# Nanobody design review: ribonuclease III

The target is ribonuclease III from Euryarchaeota.

Target sequence: MQEDTDRQAAIRRFLGRPEIGRAHVPAASLAWYDAALTHRSYAHEQGDSGQYPDNERLEFLGDRVLNLVVAEILFRGSGDPEGILSARMEFARNQNLAAMIATAGIGFTDMIRVGCRQEKTPGIIAGALEAFIAALYLDAGLESAKNMVYSLFSDDILNYSTEKNYKKELQEYLQKREMPLPVYELVERDGDDHAPVFSYVVAVGDIPLGRGRGKNKGEATQEAARAALKQVKKSGGPP

Starting nanobody, numbered sequentially along the chain: DVQLVESGGGLVQPGGSLRLSCAASESLLRINPMAWYRQGPGEQRELVAVIFLDGSTNYADSVKGRFTISRDNAKNMVYLLMSNLRPEDTAVYYCNRIRGGPWGQGTQVTVSS

Computed backbone of the complex, before any changes:
Amino acid sequence: MQEDTDRQAAIRRFLGRPEIGRAHVPAASLAWYDAALTHRSYAHEQGDSGQYPDNERLEFLGDRVLNLVVAEILFRGSGDPEGILSARMEFARNQNLAAMIATAGIGFTDMIRVGCRQEKTPGIIAGALEAFIAALYLDAGLESAKNMVYSLFSDDILNYSTEKNYKKELQEYLQKREMPLPVYELVERDGDDHAPVFSYVVAVGDIPLGRGRGKNKGEATQEAARAALKQVKKSGGPP
Amino acid sequence: DVQLVESGGGLVQPGGSLRLSCAASESLLRINPMAWYRQGPGEQRELVAVIFLDGSTNYADSVKGRFTISRDNAKNMVYLLMSNLRPEDTAVYYCNRIRGGPWGQGTQVTVSS
């Protein structure tokens, strides 16, 4: 179809970018890149005809390739102990990858095709990126995949601190001032059984300091701690 | 701490040669592929050459066969050897990592008779 010819040309132009450096690819390799950039919602809309394979198997492979390269960047770029390196690896999860690729300004997100009712969520973007890394690995080998990841993300990966742990920061703030430990309580649960929203309050000595919402206890309590930190730092300490 | 200092530009006749130099920090060079960019009058900045950590290189079609990028990690330098220069190569040349920014002042190359 003409649409497939135009897509193949767009993929070839994208591959010619300096971060990737694959101006000339065989047709078999182009199929891997096309699959990598095809979310299952698009493939599903095509009625399982098999003409549009999705990116899930490539995502599986690319996750491992990306983890290897991110670990190498962290190992070579710092003297951090293993526990810190492991925590920094967690920043390569879906949310951080999508943000990094969106801000890189290379038009990657526009290359992903999704079904007409599917938004390109951070998970979908990160998964497509991992799948694309796998396609590059299969097309041109590990060094080419590494070159792309280093070119796009090495500074971002090294400049990411461990995810800010507001709960730990709040605890340390209070302990330094010899105050009681923070206590987190669930105060509300909203939403569907399949998409719950939890609200937690953090208090010190019975005095509520902050409230946060999230999809699970961990997220909600981190947001509660974040809110509490803003309040105690603004007022010079809890009342 | 990213500091990039370009040098080596100047006025040269068509067919001539120049060697541009870029001083970069050791930490930048250890983990980043490096590139030369150029920006002509009224034009967008364009990538002309890339060197990756494994030493492999890529070039814009307009400079293939005439320009050579290299790096010397021991001296914390990136170079661009430009040969057989043409008037359309006239631009400010910048060194950076492939992703770009922040940018230095660059070094002016002018090719005219």

All structures and binding outcomes here are computed from predicted interfaces rather than measured.

## 1. Asn58Gly and Ile98Thr

In the binder, Asn58 of CDR2 grazes target Gly21, while Ile98 of CDR3 rests against target Pro18, Glu19 and Ser151. With both substitutions, predicted binding is improved, and the variant becomes the incumbent.

Thr98 stays against target Ser151 and hydrogen-bonds to its backbone, which may suit a small polar side chain. Gly58 remains peripheral. Binder Leu47, Val50 and Phe52 gain contacts along the target's Pro18–Gly21 loop, although binder Ile31 loses its contacts with target Ser154 and Leu158, and binder Asn32 its hydrogen bond to target Asp155. Neither substitution can be credited alone.

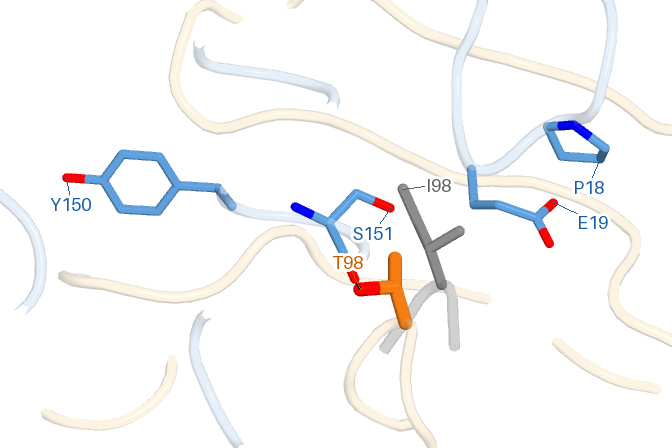
Ile98Thr beside target Pro18, Glu19 and Ser151, with the old side chain gray, the new one orange and target residues blue. Here and below, any dashes link polar atoms that lie close in one sampled model; some don't hold up in repeat predictions, and the text doesn't count them.

## 2. Asn32His

Binder Asn32, in CDR1, now only brushes target Ser154. The histidine variant is predicted to bind more tightly and is carried forward.

His32 hydrogen-bonds to target Ser154 and lies against both it and Asp155, while binder Arg97 gains packing against that aspartate. The ring probably fills space that asparagine leaves open while still offering a polar partner.

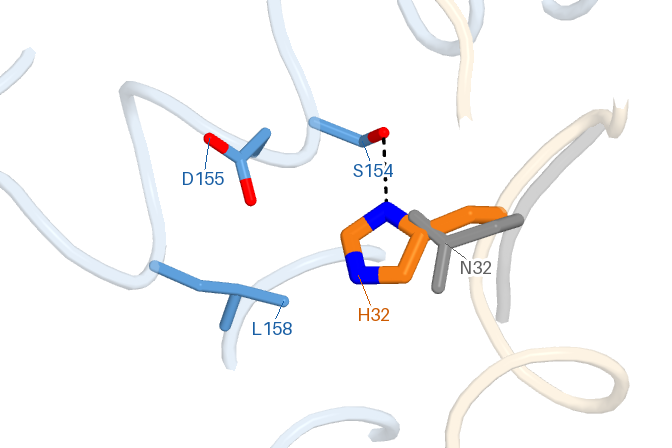
Asn32His with target Ser154, Asp155 and Leu158.

## 3. Asp54Asn, Arg97Ile and Arg99Gln

Binder Asp54, in CDR2, hydrogen-bonds to target Asn147 but sits near the like charge of Glu143. In CDR3, Arg97 forms a salt bridge with target Asp155, and Arg99 contacts target Ala104 and Leu152, bonding to the latter's backbone. Predicted affinity increases, making this variant the incumbent.

Asn54 keeps the hydrogen bond and presumably relieves the repulsion. Ile97 gives up the salt bridge but still touches target Asp155. Gln99 settles against the helix, bonding to target Ser154 and the backbone of Tyr150, Ser151, Asp155 and Asp156. The individual contributions are not separated.

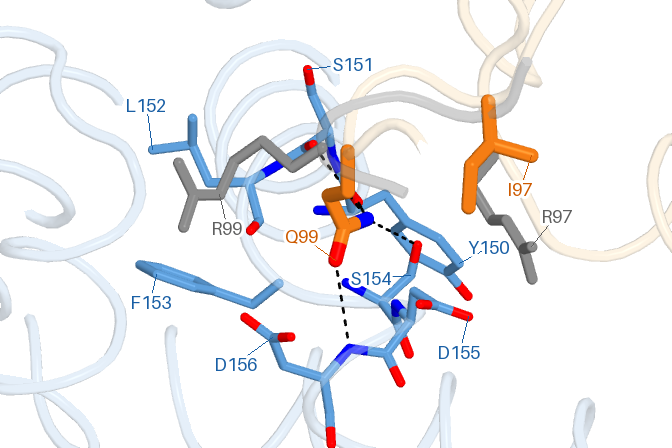
Arg99Gln and Arg97Ile along target Tyr150 through Asp156.

## 4. Phe52Tyr

Binder Phe52, in CDR2, sits between target loop residues Glu19, Ile20 and Gly21 and helix residues Asn147 and Ser151. The substitution is predicted to be severely damaging, so the incumbent stays.

The variant cannot be placed reliably on the target. Since only a hydroxyl is added, the site probably lacks either room or a bonding partner at the ring's tip.

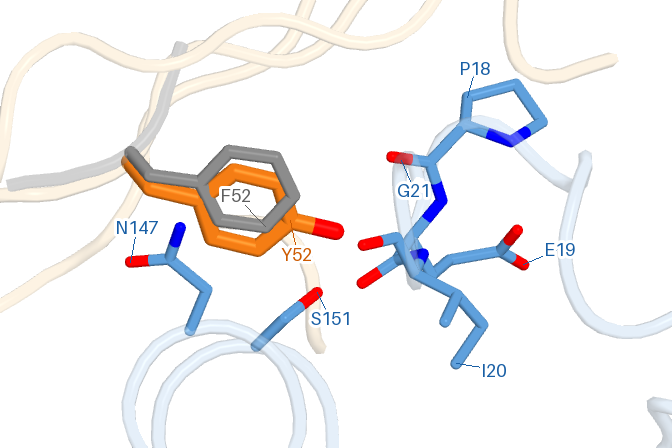
Phe52Tyr overlaid on the incumbent complex, with target Pro18 through Gly21, Asn147 and Ser151.

## 5. Ile31Val, Thr98Pro and Gln99Arg

Binder Ile31, in CDR1, contacts target Arg76, Gly77 and Leu158, while binder Thr98 and Gln99 bond to the target backbone around Ser151. Predicted binding is weaker, and the variant is dropped.

Val31 keeps the same partners, but Pro98 loses the hydrogen bond. Arg99 trades glutamine's network for contacts with target Ala104 and Leu152 and a salt bridge to Asp156. Binder Arg30 loses its bond to target Arg76, and binder Phe52 its contact with target Gly21. Lost hydrogen bonding is a plausible cause.

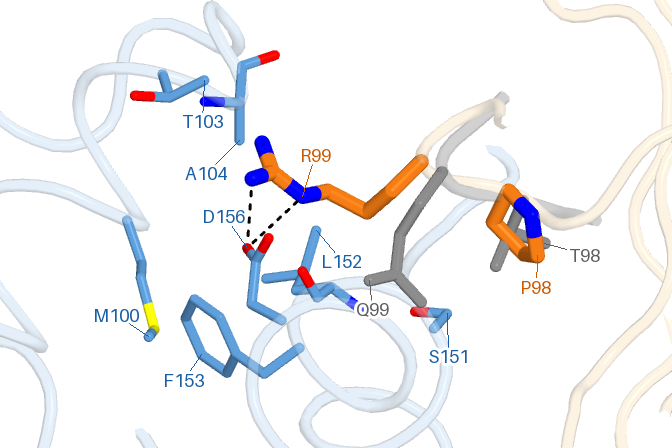
Gln99Arg and Thr98Pro near target Ala104, Ser151, Leu152 and Asp156.

## 6. Phe52Leu, Leu53Ala and Gly58Gln

In the binder's CDR2, Phe52 bridges the target's loop and helix, Leu53 leans on target Tyr150, and Gly58 skims target Pro18 and Gly21. Predicted affinity decreases sharply, leaving the incumbent in place.

No dependable bound arrangement emerges. Shrinking neighboring hydrophobic side chains probably removes packing, though Gln58 may also interfere.

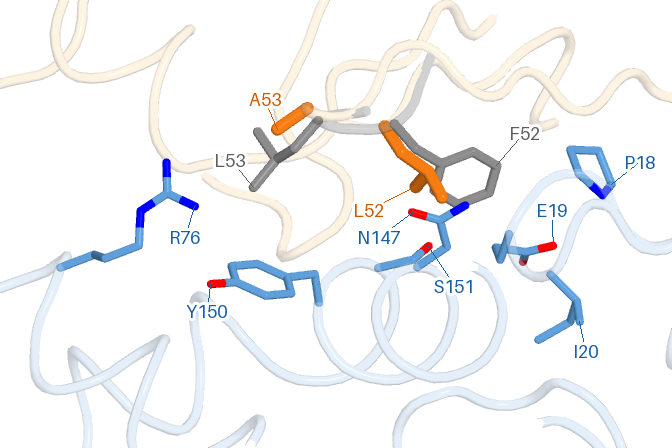
Phe52Leu and Leu53Ala overlaid on the incumbent complex, near target Ile20, Asn147 and Tyr150.

## 7. Leu53Lys and Gly58Ile

Binder Leu53 meets the ring of target Tyr150, and binder Gly58 borders the target loop. This variant is predicted to bind far more weakly and is set aside.

Its position on the target is uncertain. Lysine may bring an unwelcome charge to a hydrophobic contact near target Arg76, or isoleucine may crowd the loop.

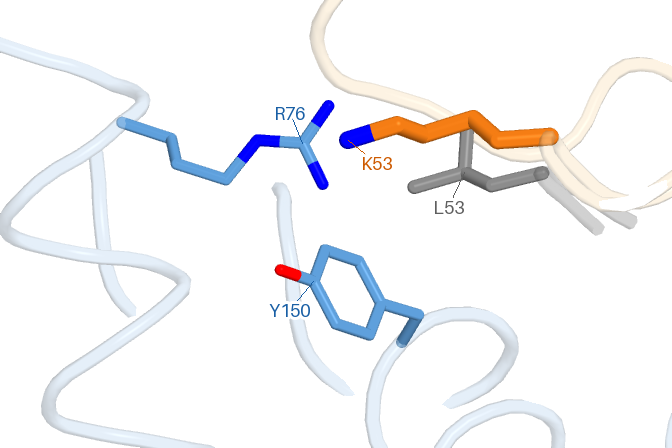
Leu53Lys overlaid on the incumbent complex, beside target Arg76 and Tyr150.

## 8. Tyr59Phe and Gln99Arg

Binder Tyr59, in CDR2, lightly contacts target Gly16 and Pro18, while binder Gln99 bonds along the target helix. Predicted binding is essentially unchanged, and the incumbent is kept.

Phe59 remains marginal, and Arg99 returns to target Ala104 and Leu152. Unless Phe59 compensates, glutamine's extensive network offers little over arginine. That points toward the other substitutions as the causes in variants 3 and 5.

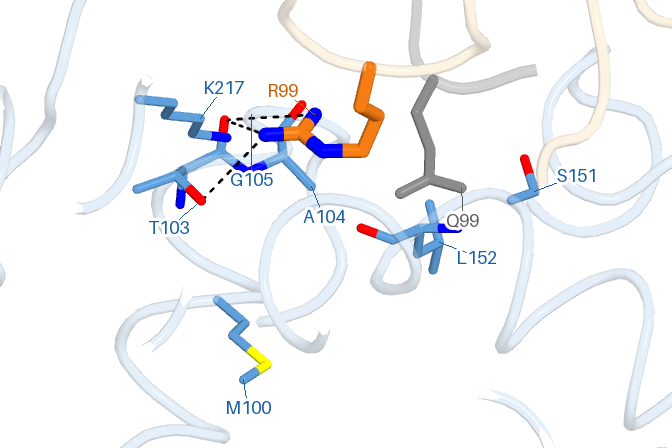
Gln99Arg with target Ala104, Ser151 and Leu152.

## 9. Thr57Asn

Binder Thr57, in CDR2, has only a glancing contact with target Gly21. Asparagine is predicted to be tolerated, with no gain to displace the incumbent.

Asn57 makes the same faint contact, suggesting that neither side chain contributes much.

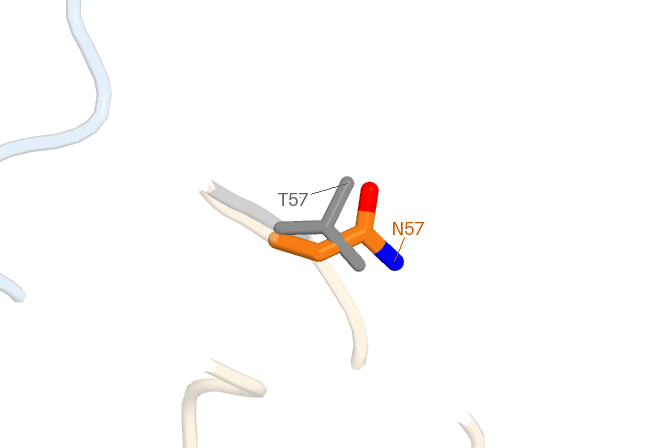
Thr57Asn, with no target residue close enough to be drawn.

## 10. Ile31Asn and Asn54Tyr

Binder Ile31 lies against target Arg76, Gly77 and Leu158, and binder Asn54 bonds to target Asn147. Predicted binding is reduced, so neither substitution is kept.

Asn31 retains only target Leu158, Tyr54 bonds to target Glu72 instead, and binder Phe52 loses contact with target Ser151. Poorer hydrophobic packing at position 31, added bulk at 54, or both could be responsible.

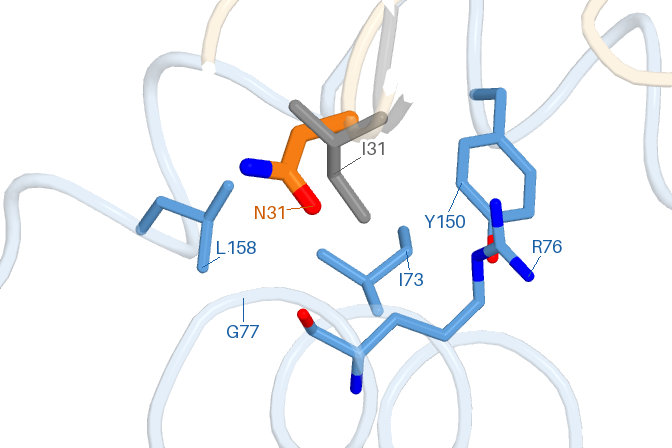
Ile31Asn among target Arg76, Gly77 and Leu158.

## 11. Arg30Gln and Ile31Pro

In CDR1, the backbone of binder Arg30 bonds to target Arg76, which binder Ile31 also touches along with target Gly77 and Leu158. The pair is predicted to be strongly damaging, and the incumbent stands.

Pro31 keeps those neighbors, but Gln30 makes no lasting contact. Binder Leu47 and Phe52 lose contacts with the target loop, although binder Asn54 gains a bond to target Glu143. Proline may constrain the CDR1 backbone unfavorably, but the loss of arginine could matter too.

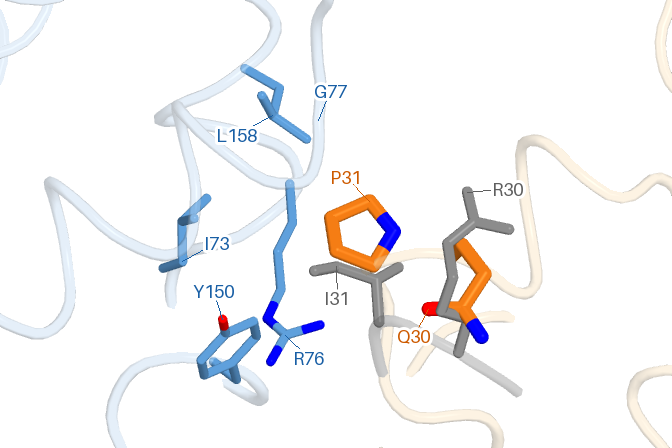
Ile31Pro and Arg30Gln beside target Arg76, Gly77 and Leu158.

## 12. Phe52Trp and Gly58Leu

Binder Phe52 fills the space between the target's loop and helix, with binder Gly58 at the loop's edge. Predicted binding is much weaker, and the variant is discarded.

The modelled complex is too uncertain to assign contacts. Both substitutions add bulk beside the same loop, so crowding is plausible.

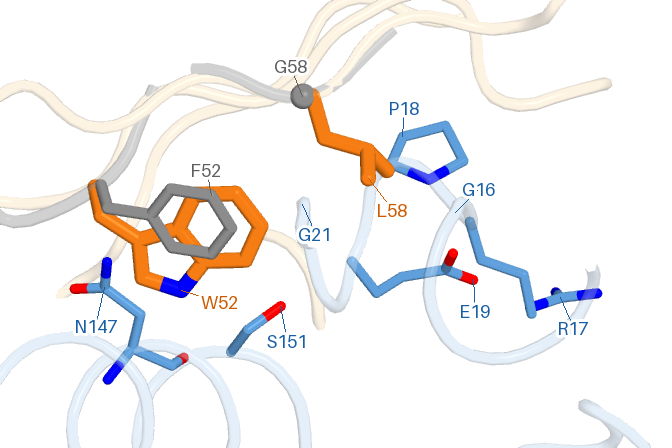
Phe52Trp and Gly58Leu overlaid on the incumbent complex, near target Pro18, Gly21, Asn147 and Ser151.

## 13. Ile31Ala and Ile97Val

Binder Ile31 covers target Arg76, Gly77 and Leu158, while binder Ile97 meets target Asp155. With both shortened, predicted affinity decreases and the incumbent remains.

Val97 keeps its partner, but Ala31 makes only faint contacts. The binder shifts, gaining contacts with target Glu143 and Ala104 while losing its Arg30 backbone bond and part of its Phe52 packing. Alanine looks too small to brace CDR1, although its effect is not isolated.

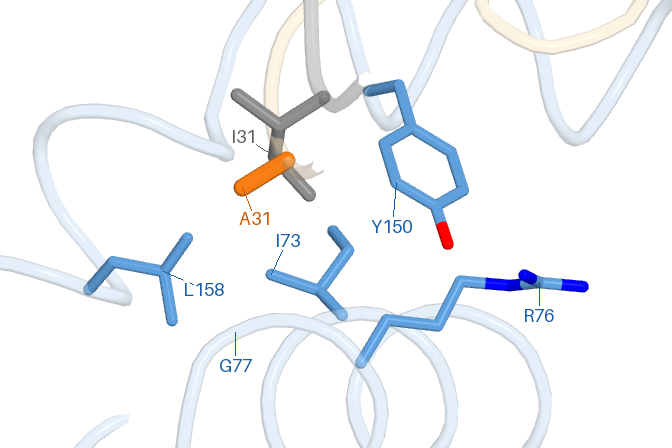
Ile31Ala with target Arg76, Gly77, Tyr150 and Leu158.

## 14. Leu53Arg and Gln99Gly

Binder Leu53 rests on target Tyr150, and binder Gln99 engages the target from Tyr150 to Asp156. Predicted binding is greatly reduced, so the incumbent is retained.

No reliable binding geometry is found. Arginine may fit the hydrophobic contact poorly, while glycine removes a contacting side chain and may loosen CDR3.

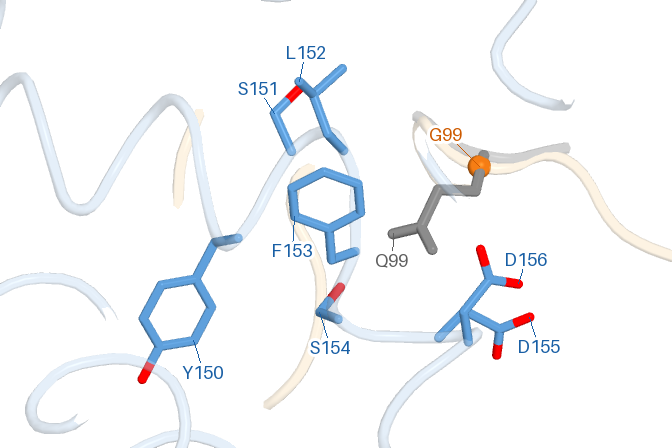
Gln99Gly overlaid on the incumbent complex, along target Tyr150 through Asp156.

## 15. Phe52Glu and Thr57Asp

Binder Phe52 contacts target Glu19 through Gly21, Asn147 and Ser151, whereas binder Thr57 just reaches target Gly21. The variant is predicted to bind much more weakly and is not adopted.

Its placement is unresolved. Putting a carboxylate in the ring's site, next to target Glu19, is probably costly, and Asp57 may add repulsion.

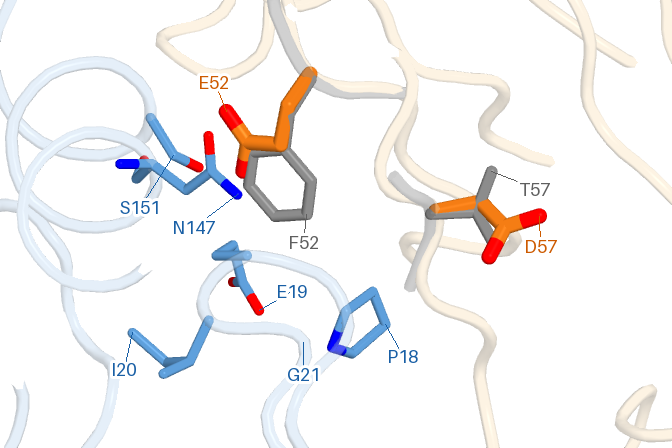
Phe52Glu and Thr57Asp overlaid on the incumbent complex, with target Glu19, Gly21, Asn147 and Ser151.

## 16. Tyr59Asp

Binder Tyr59 grazes target Gly16 and Pro18. Predicted binding is about the same with aspartate, and the incumbent holds.

Asp59 keeps these light contacts, though binder Leu47 loses its contact with target Glu19. Tolerance of both aspartate and phenylalanine suggests that position 59 carries little of the interface.

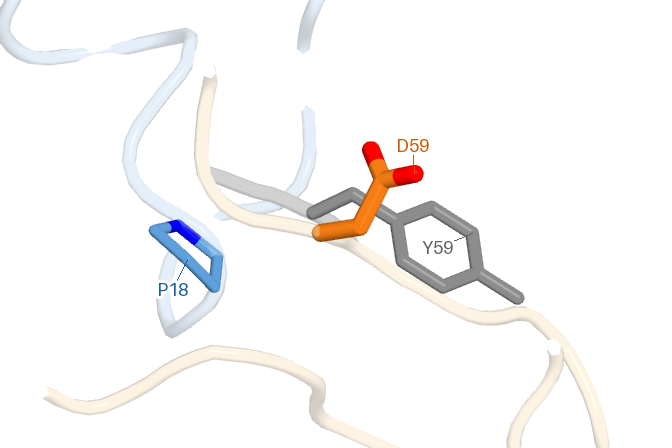
Tyr59Asp beside target Pro18.

## The final design and what the target wants

The best design is variant 3, predicted to bind far more tightly than the start. It carries Asn32His, Asp54Asn, Asn58Gly, Arg97Ile, Ile98Thr and Arg99Gln.

Final sequence: DVQLVESGGGLVQPGGSLRLSCAASESLLRIHPMAWYRQGPGEQRELVAVIFLNGSTGYADSVKGRFTISRDNAKNMVYLLMSNLRPEDTAVYYCNITQGGPWGQGTQVTVSS

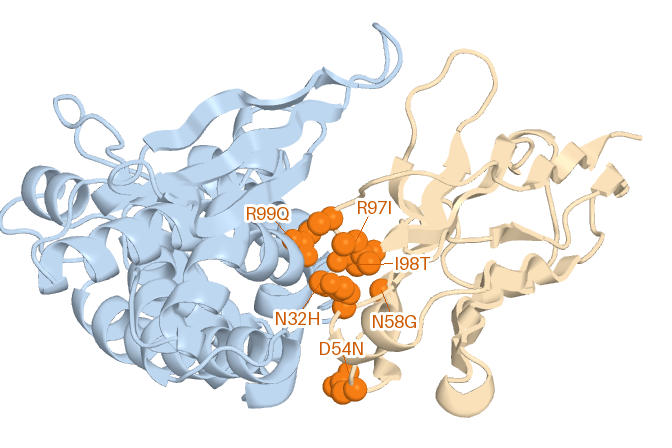
The final complex, with the target pale blue, the binder pale orange and side chains that differ from the start as orange spheres.

The predictions favor closely fitted hydrophobic side chains on the binder: Phe52 between the target's loop and helix, Leu53 against target Tyr150, and Ile31 against target Arg76, Gly77 and Leu158. The evidence is firmest for Phe52, since positions 31 and 53 change only in combination with others.

Around these, the predictions favor hydrogen-bonding binder residues: His32 at target Ser154, Thr98 at the backbone of target Ser151, and neutral Asn54 near target Asn147 and Glu143. Only His32 is predicted to be advantageous in isolation. Binder position 99 appears to accept glutamine or arginine, position 97 needs no salt bridge, and positions 57 and 59 offer some freedom.

The predictions disfavor replacing binder Phe52, even with tyrosine. They also disfavor combinations that shrink or charge Leu53, enlarge Gly58, replace Ile31, or put proline at 98 or glycine at 99.